Designing a minibinder against endoribonuclease L-PSP

Target sequence: MEMVAHNPADGVYAATSDYVHAMEVRGAQRMLFVSGTMGLDPAGKPGAGLTEQLRLVWDNIRAILASAGMTVDHIVRQTSYLRDAAYAEENAAARVAALGGRAIPTTAIVVQTLESDWLIELEIVAVA

Starting binder sequence: SGVEIFEAKRDPEGNVFAIVRFKGVDYLILFNERTGELFVWEIIVDEEGRVQAYVRVELSPEDWEEIRRAVEEEVDRQERQ

Predicted complex (target, then binder):
């Protein structure tokens, strides 16, 4: 299996170093499509604030990946649904930390989540 | 010397990822050696060592130079191994 980043030098605006414009996957045997994941504890209660919800959501993602025999290194795309633009910096930091600096295609957008205390919701695709 | 490196690695695209302690403060760093683009976050931890926050900061040129030199030396050493 190969993962190939595509960041054209011209013809499109420049990506910042924390993501890439595209990732091509060649020869994957399995694809894991993960539902929107929230920063909820095991009882389904949201973390008390943005930082706790970011920790919980990445813990939840790791547990979901592990159920398929995968790790964060298998993630090839991640989308962040943020309730407030003010969350963008901490969301990016949490992603960079979780991925160990590995740049993948990402989207971050401001949305009205289904519950007002869901400050963030993350969606990933992983391959192996 | 004054930079404690918990993790440092370079990817094939020239991005350098590091987690360091410097002057008693923990930092998450993403630095692109080709473009010079730099992200630095202070890592705030609780008594149990769990991350409580990432706060975007700008380092003084002197502090960044010291951290950069230590991190780049470490990743260069890793590539020689």

Every structure and effect on binding described here is a computed prediction, not a measurement.

Problem: Trial 1 swaps binder phenylalanine 17 to leucine, phenylalanine 39 to tyrosine and alanine 53 to glutamine. Phe17, on strand 2, rests against target Val96, Gly100 and Gly101; the others only graze the target. Would binding get stronger?

Solution: No, it is predicted to weaken sharply. No reliable bound arrangement emerges, so contacts cannot explain why. The starting design remains the parent, the best design so far.

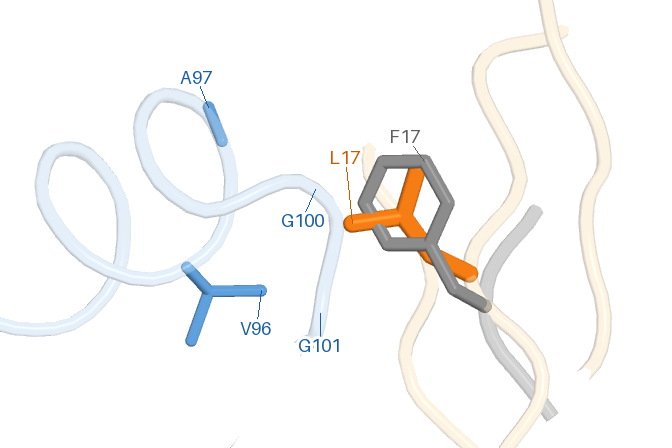
Binder phenylalanine 17 (old, gray) to leucine (new, orange), with target Val96, Ala97, Gly100 and Gly101 (blue). The close-ups each come from a single predicted structure, whose polar contacts are dashed; the text goes by what most predictions agree on, which may be fewer bonds.

Problem: Trial 2 swaps binder phenylalanine 17 to tryptophan, glutamine 52 to proline and alanine 53 to serine. On strand 5, Gln52's backbone hydrogen-bonds to target Thr51, which Ala53 brushes. Is this an improvement or a regression?

Solution: A predicted regression. Ser53 settles against Thr51, but Trp17 loses target Val96 and Pro52 loses the hydrogen bond, possibly because proline lacks a backbone NH.

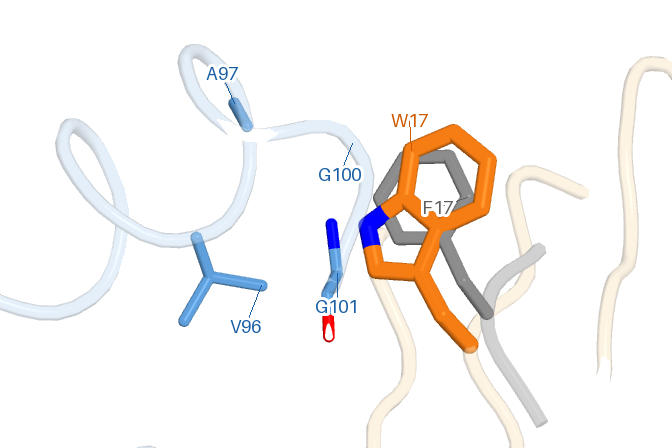
Binder phenylalanine 17 to tryptophan, near target Val96, Gly100 and Gly101.

Problem: Trial 3 swaps binder glutamate 13 to glutamine, glutamine 52 to leucine and alanine 53 to serine. Loop residue Glu13 has no lasting contact; the others border target Thr51. Is binding increased, decreased or unchanged?

Solution: Increased, in the prediction, making this the parent. Gln13 grazes target Ala5, Leu52 keeps the backbone bond and Ser53 touches only lightly. These contacts do not explain the gain.

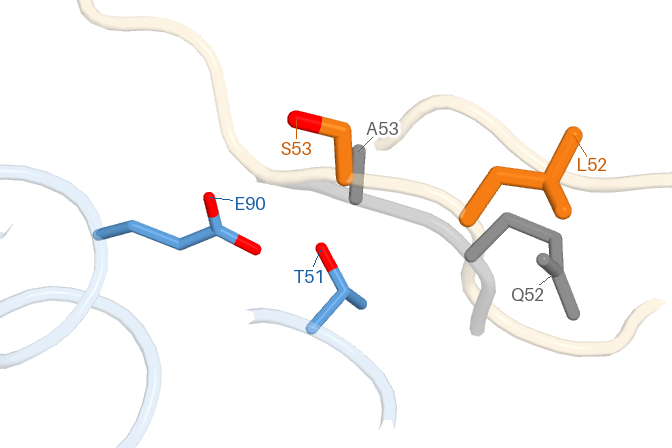
Binder glutamine 52 to leucine and alanine 53 to serine, near target Thr51 and Glu90.

Problem: Trial 4 swaps binder proline 12 to alanine, arginine 50 to aspartate and valine 51 to aspartate. Only Val51, in a loop, reaches the target, skimming its Thr51. Could this cost some grip?

Solution: No, the modelled grip tightens, and all three swaps carry forward. Asp51 forms a salt bridge with target Arg55, and Asp50's backbone hydrogen-bonds to that arginine; Ala12 stays clear. The pairing probably outweighs repulsion from nearby target Glu52.

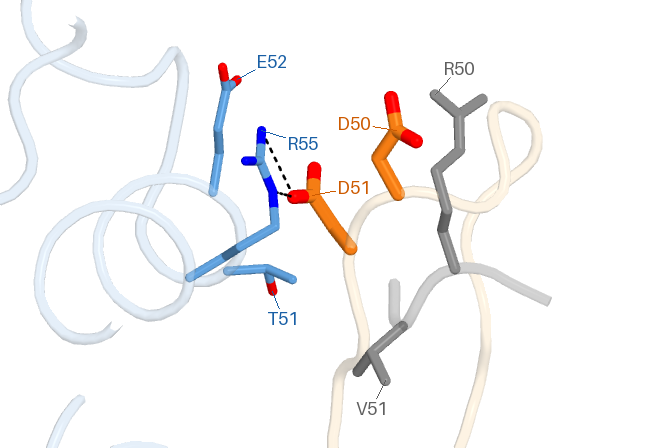
Binder valine 51 and arginine 50 to aspartate, near target Thr51, Glu52 and Arg55.

Problem: Trial 5 swaps binder aspartate 11 to valine. Asp11, on strand 1, makes no lasting contact. Would binding get stronger?

Solution: Yes, predicted binding strengthens, and this becomes the parent. Val11 lies against target Gly101, which binder Asn15 and Leu30 now also reach, although binder Lys9 loses its hydrogen bond to target Gly100. Glycine leaves the backbone exposed, and a compact nonpolar side chain probably covers it better than a charged one.

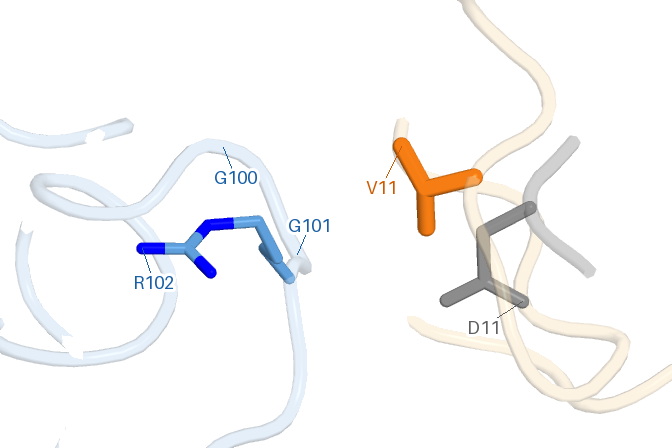
Binder aspartate 11 to valine, near target Gly100, Gly101 and Arg102.

Problem: Trial 6 swaps binder valine 25 to isoleucine, at a strand 3 position outside the interface. Is this an improvement or a regression?

Solution: Neither; it is predicted to perform on par, and the parent stays. Ile25 does not engage the target either, which likely explains the tie.

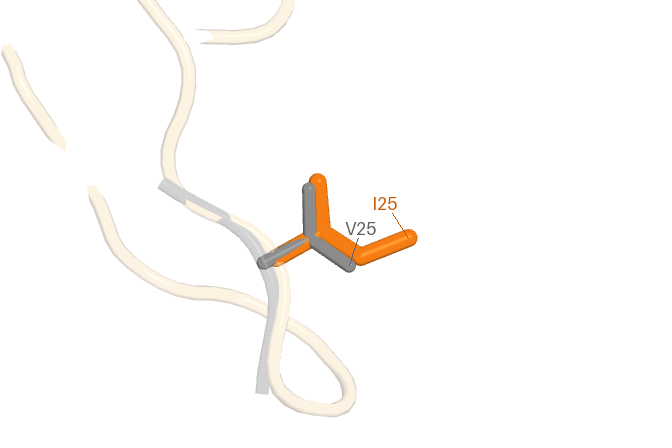
Binder valine 25 to isoleucine, with no target residue nearby.

Problem: Trial 7 swaps binder asparagine 32 to threonine, phenylalanine 39 to leucine and aspartate 51 to proline. Asn32 touches target Ser17, Phe39 skims the same loop, and Asp51 pairs with target Arg55. Is binding increased, decreased or unchanged?

Solution: Greatly decreased, by prediction, so the swaps are dropped. Thr32 hydrogen-bonds to Ser17 and Leu39 meets target Asp18, but the salt bridge and backbone bond to Arg55 vanish, plausibly costing more.

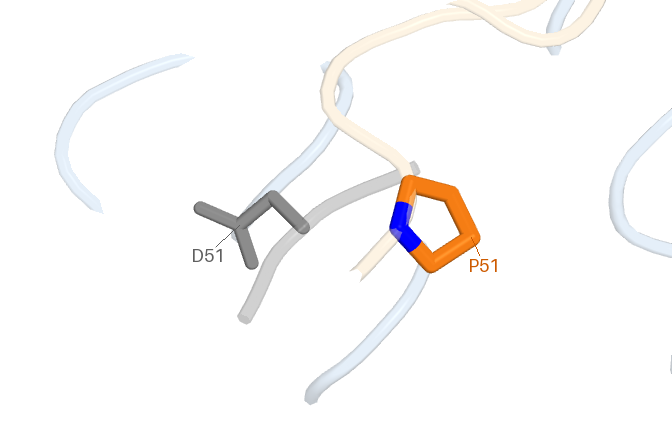
Binder aspartate 51 to proline, with the old binder overlaid on the new pose and no target residue nearby.

Problem: Trial 8 swaps binder leucine 30 to histidine, aspartate 51 to glutamate and leucine 52 to arginine. Leu30, on strand 3, contacts target Asp18, Val96 and Gly101; Asp51 holds target Arg55; Leu52 is peripheral. Could this cost some grip?

Solution: Yes, the modelled grip loosens greatly, and the parent stands. Glu51 keeps the salt bridge and His30 hydrogen-bonds to Gly101, but binder Asn15 and Asp50 lose their bonds to Gly101 and Arg55. Histidine may compete with Asn15, and the longer glutamate may shift its loop.

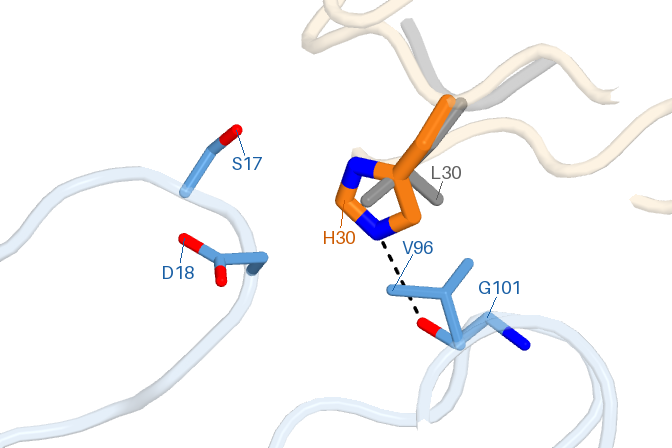
Binder leucine 30 to histidine, near target Ser17, Asp18, Val96 and Gly101.

Problem: Trial 9 swaps binder glutamine 13 back to glutamate. Gln13 leans on target Ala5. Would binding get stronger?

Solution: No, predicted binding stays about the same, and Gln13 is kept. Glu13 makes the same contact, suggesting that charge matters little here and that the gain in trial 3 may have come from its other swaps.

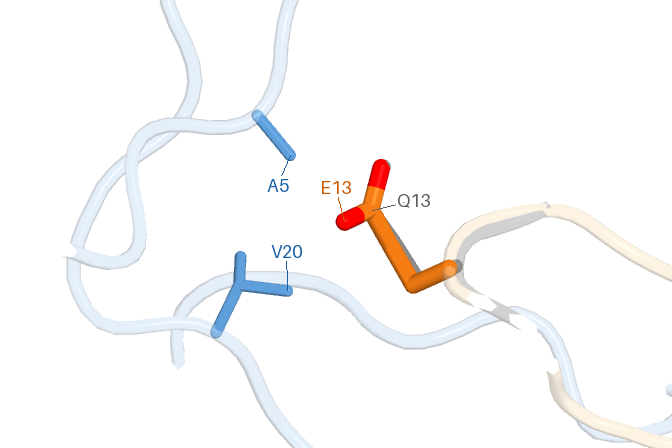
Binder glutamine 13 to glutamate, near target Ala5 and Val20.

Problem: Trial 10 swaps binder phenylalanine 17 to valine, leucine 30 to histidine and phenylalanine 39 to arginine. Phe17 and Leu30 share target Val96 and Gly101, while Phe39 grazes target Asp18. Is this an improvement or a regression?

Solution: A large predicted regression, not carried forward. Arg39 gains a salt bridge with Asp18, but Val17 falls short of target Val96 and Ala97, and binder Asn15 again loses Gly101. The new charge pair apparently cannot offset such losses.

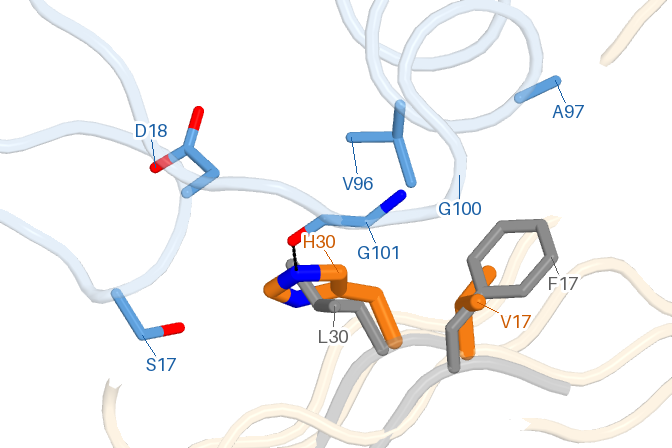
Binder leucine 30 to histidine and phenylalanine 17 to valine, near target Asp18, Val96 and Gly101.

Problem: Trial 11 swaps binder glutamate 37 to histidine, phenylalanine 39 to serine and aspartate 50 to tryptophan. On strand 4, Glu37 hydrogen-bonds to target Ser17's side chain and backbone, with Phe39 alongside; Asp50's backbone holds target Arg55. Is binding increased, decreased or unchanged?

Solution: Decreased, as computed, so the parent remains. His37 keeps only the bond to Ser17's side chain, and Trp50 merely brushes Arg55. The lost hydrogen bonds probably contribute.

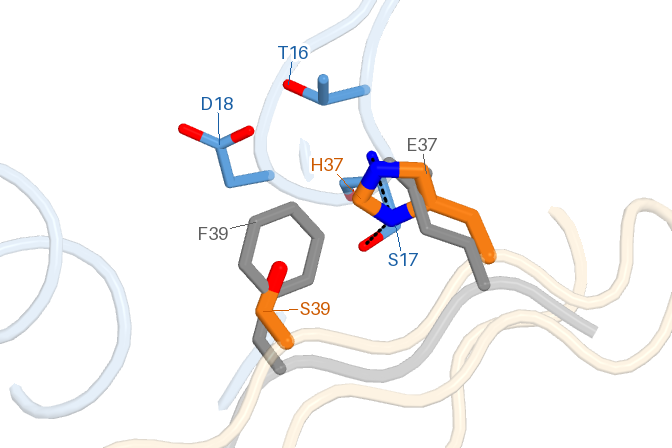
Binder glutamate 37 to histidine and phenylalanine 39 to serine, near target Thr16, Ser17 and Asp18.

Problem: Trial 12 swaps binder leucine 28 to isoleucine, tryptophan 41 to glutamate and tyrosine 54 to tryptophan. All three old residues press on the target helix around Ala93, and Trp41 hydrogen-bonds to target Glu89. Could this cost some grip?

Solution: Yes, the predicted grip is far looser, and the swaps are discarded. Trp54 spreads wider, but Ile28 hardly reaches the helix and Glu41 retains only Ala93. Lost nonpolar cover and an acid placed near Glu89 are plausible causes.

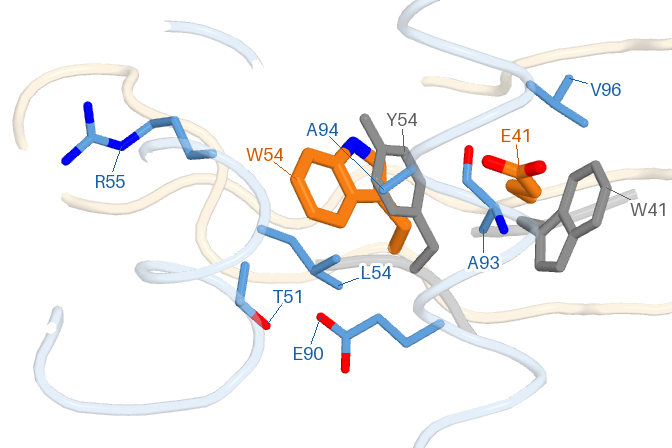
Binder tyrosine 54 to tryptophan and tryptophan 41 to glutamate, near target Glu90, Ala93, Ala94 and Val96.

Problem: Trial 13 swaps binder leucine 30 to arginine, aspartate 51 to arginine and arginine 56 to lysine. Leu30 covers target Val96, while Asp51 and Arg56 form salt bridges with target Arg55 and Glu89, respectively. Would binding get stronger?

Solution: No, it is expected to weaken greatly, and the parent stays. The binder's placement is too uncertain to read contacts, though binder Arg51 might repel Arg55.

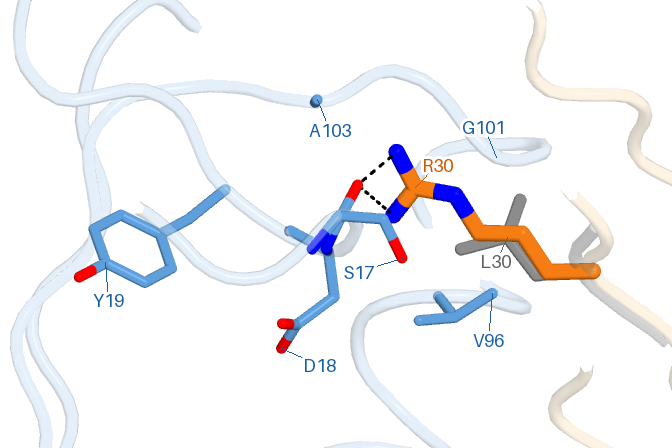
Binder leucine 30 to arginine, near target Asp18, Val96 and Gly101.

Problem: Trial 14 swaps binder phenylalanine 17 to glutamine, aspartate 50 to glutamine and tyrosine 54 to methionine. Phe17 covers target Val96 and Ala97, Asp50 holds target Arg55, and Tyr54 meets target Ala93 and Ala94. Is this an improvement or a regression?

Solution: A large computed regression, leaving the parent in place. Met54 preserves Tyr54's contacts, but Gln50 loses the backbone bond. Gln17 hydrogen-bonds to target Gly101 yet gives up Val96 and Ala97, which probably favor a nonpolar partner.

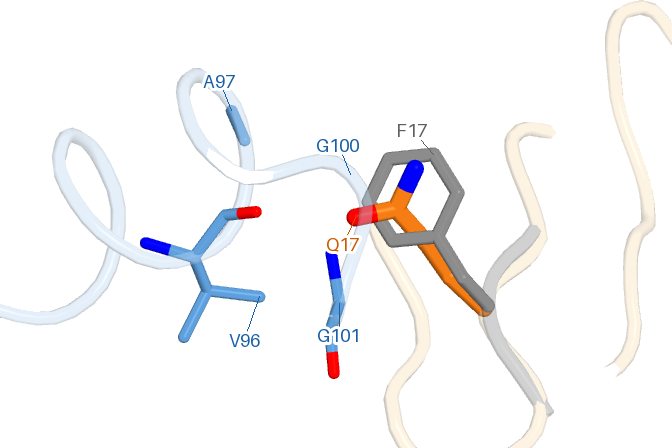
Binder phenylalanine 17 to glutamine, near target Val96, Ala97, Gly100 and Gly101.

Problem: Trial 15 swaps binder asparagine 15 to histidine, leucine 30 to lysine and phenylalanine 39 to histidine. Asn15 bridges the backbones of target Ser17 and Gly101, Leu30 touches target Val96, and Phe39 grazes Ser17. Is binding increased, decreased or unchanged?

Solution: Sharply decreased in the prediction, so nothing is kept. Lys30 takes over the bridge and His39 hydrogen-bonds to Ser17, while His15 simply rests there. Rearranged polar bonds seem not to compensate for lost packing, including Leu30's.

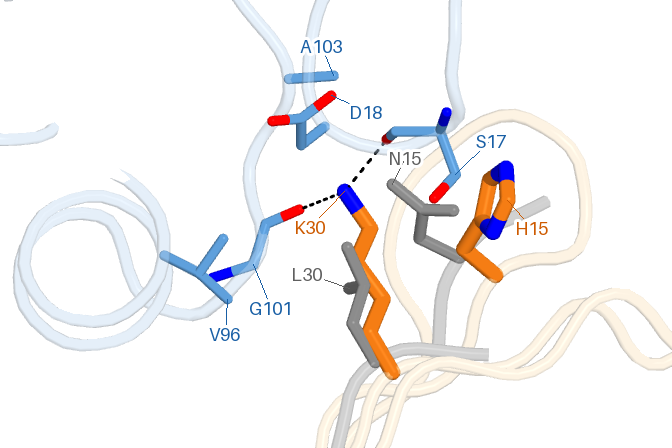
Binder leucine 30 to lysine and asparagine 15 to histidine, near target Ser17, Val96 and Gly101.

Problem: Trial 16 swaps binder serine 53 to methionine. Ser53 sits against target Thr51. Could this cost some grip?

Solution: No, the modelled grip stays about as before, and Ser53 remains. Met53 only skims target Thr51 and Glu90, suggesting that this contact contributes little.

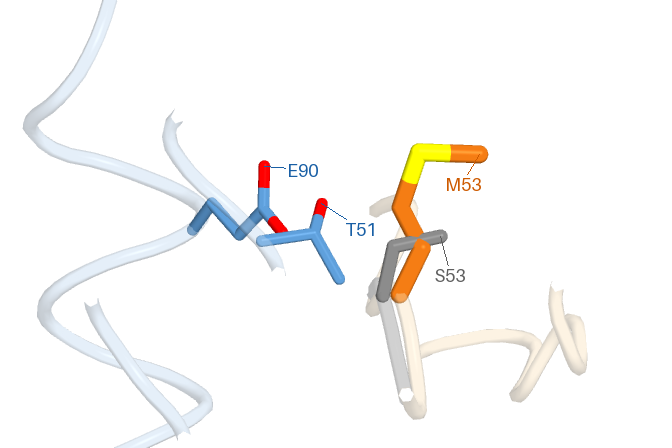
Binder serine 53 to methionine, near target Thr51 and Glu90.

The best design combines the swaps of trials 3, 4 and 5. It is predicted to bind far better than the start, with a confidently modelled interface.

Final binder sequence: SGVEIFEAKRVAQGNVFAIVRFKGVDYLILFNERTGELFVWEIIVDEEGDDLSYVRVELSPEDWEEIRRAVEEEVDRQERQ

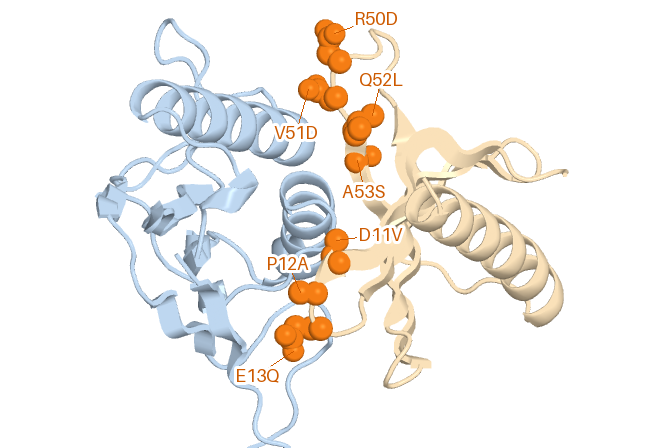
The final complex, with the target pale blue, the binder pale orange and side chains changed from the start as orange spheres.

The predictions favor a binder sheet that lays nonpolar and aromatic side chains (Phe17, Leu28, Leu30, Trp41 and Tyr54) over the target's Ala93 to Gly101 stretch. Binder Val11 extends that cover at Gly101 and is the only swap shown to help on its own. Around this patch, they favor matched polar partners: binder Asn15 bridging target Ser17 and Gly101, binder Glu37 at target Ser17, binder Arg56 at target Glu89, and binder Asp51 with Asp50's backbone at target Arg55.

Binder positions 13, 25 and 53 tolerate the single swaps tried. The predictions disfavor replacing Phe17, putting polar or charged residues at binder positions 30 or 41, and disturbing the loop that holds target Arg55, although each warning rests on combined swaps. Overall, they favor preserving nonpolar packing over trading it for another hydrogen bond or salt bridge.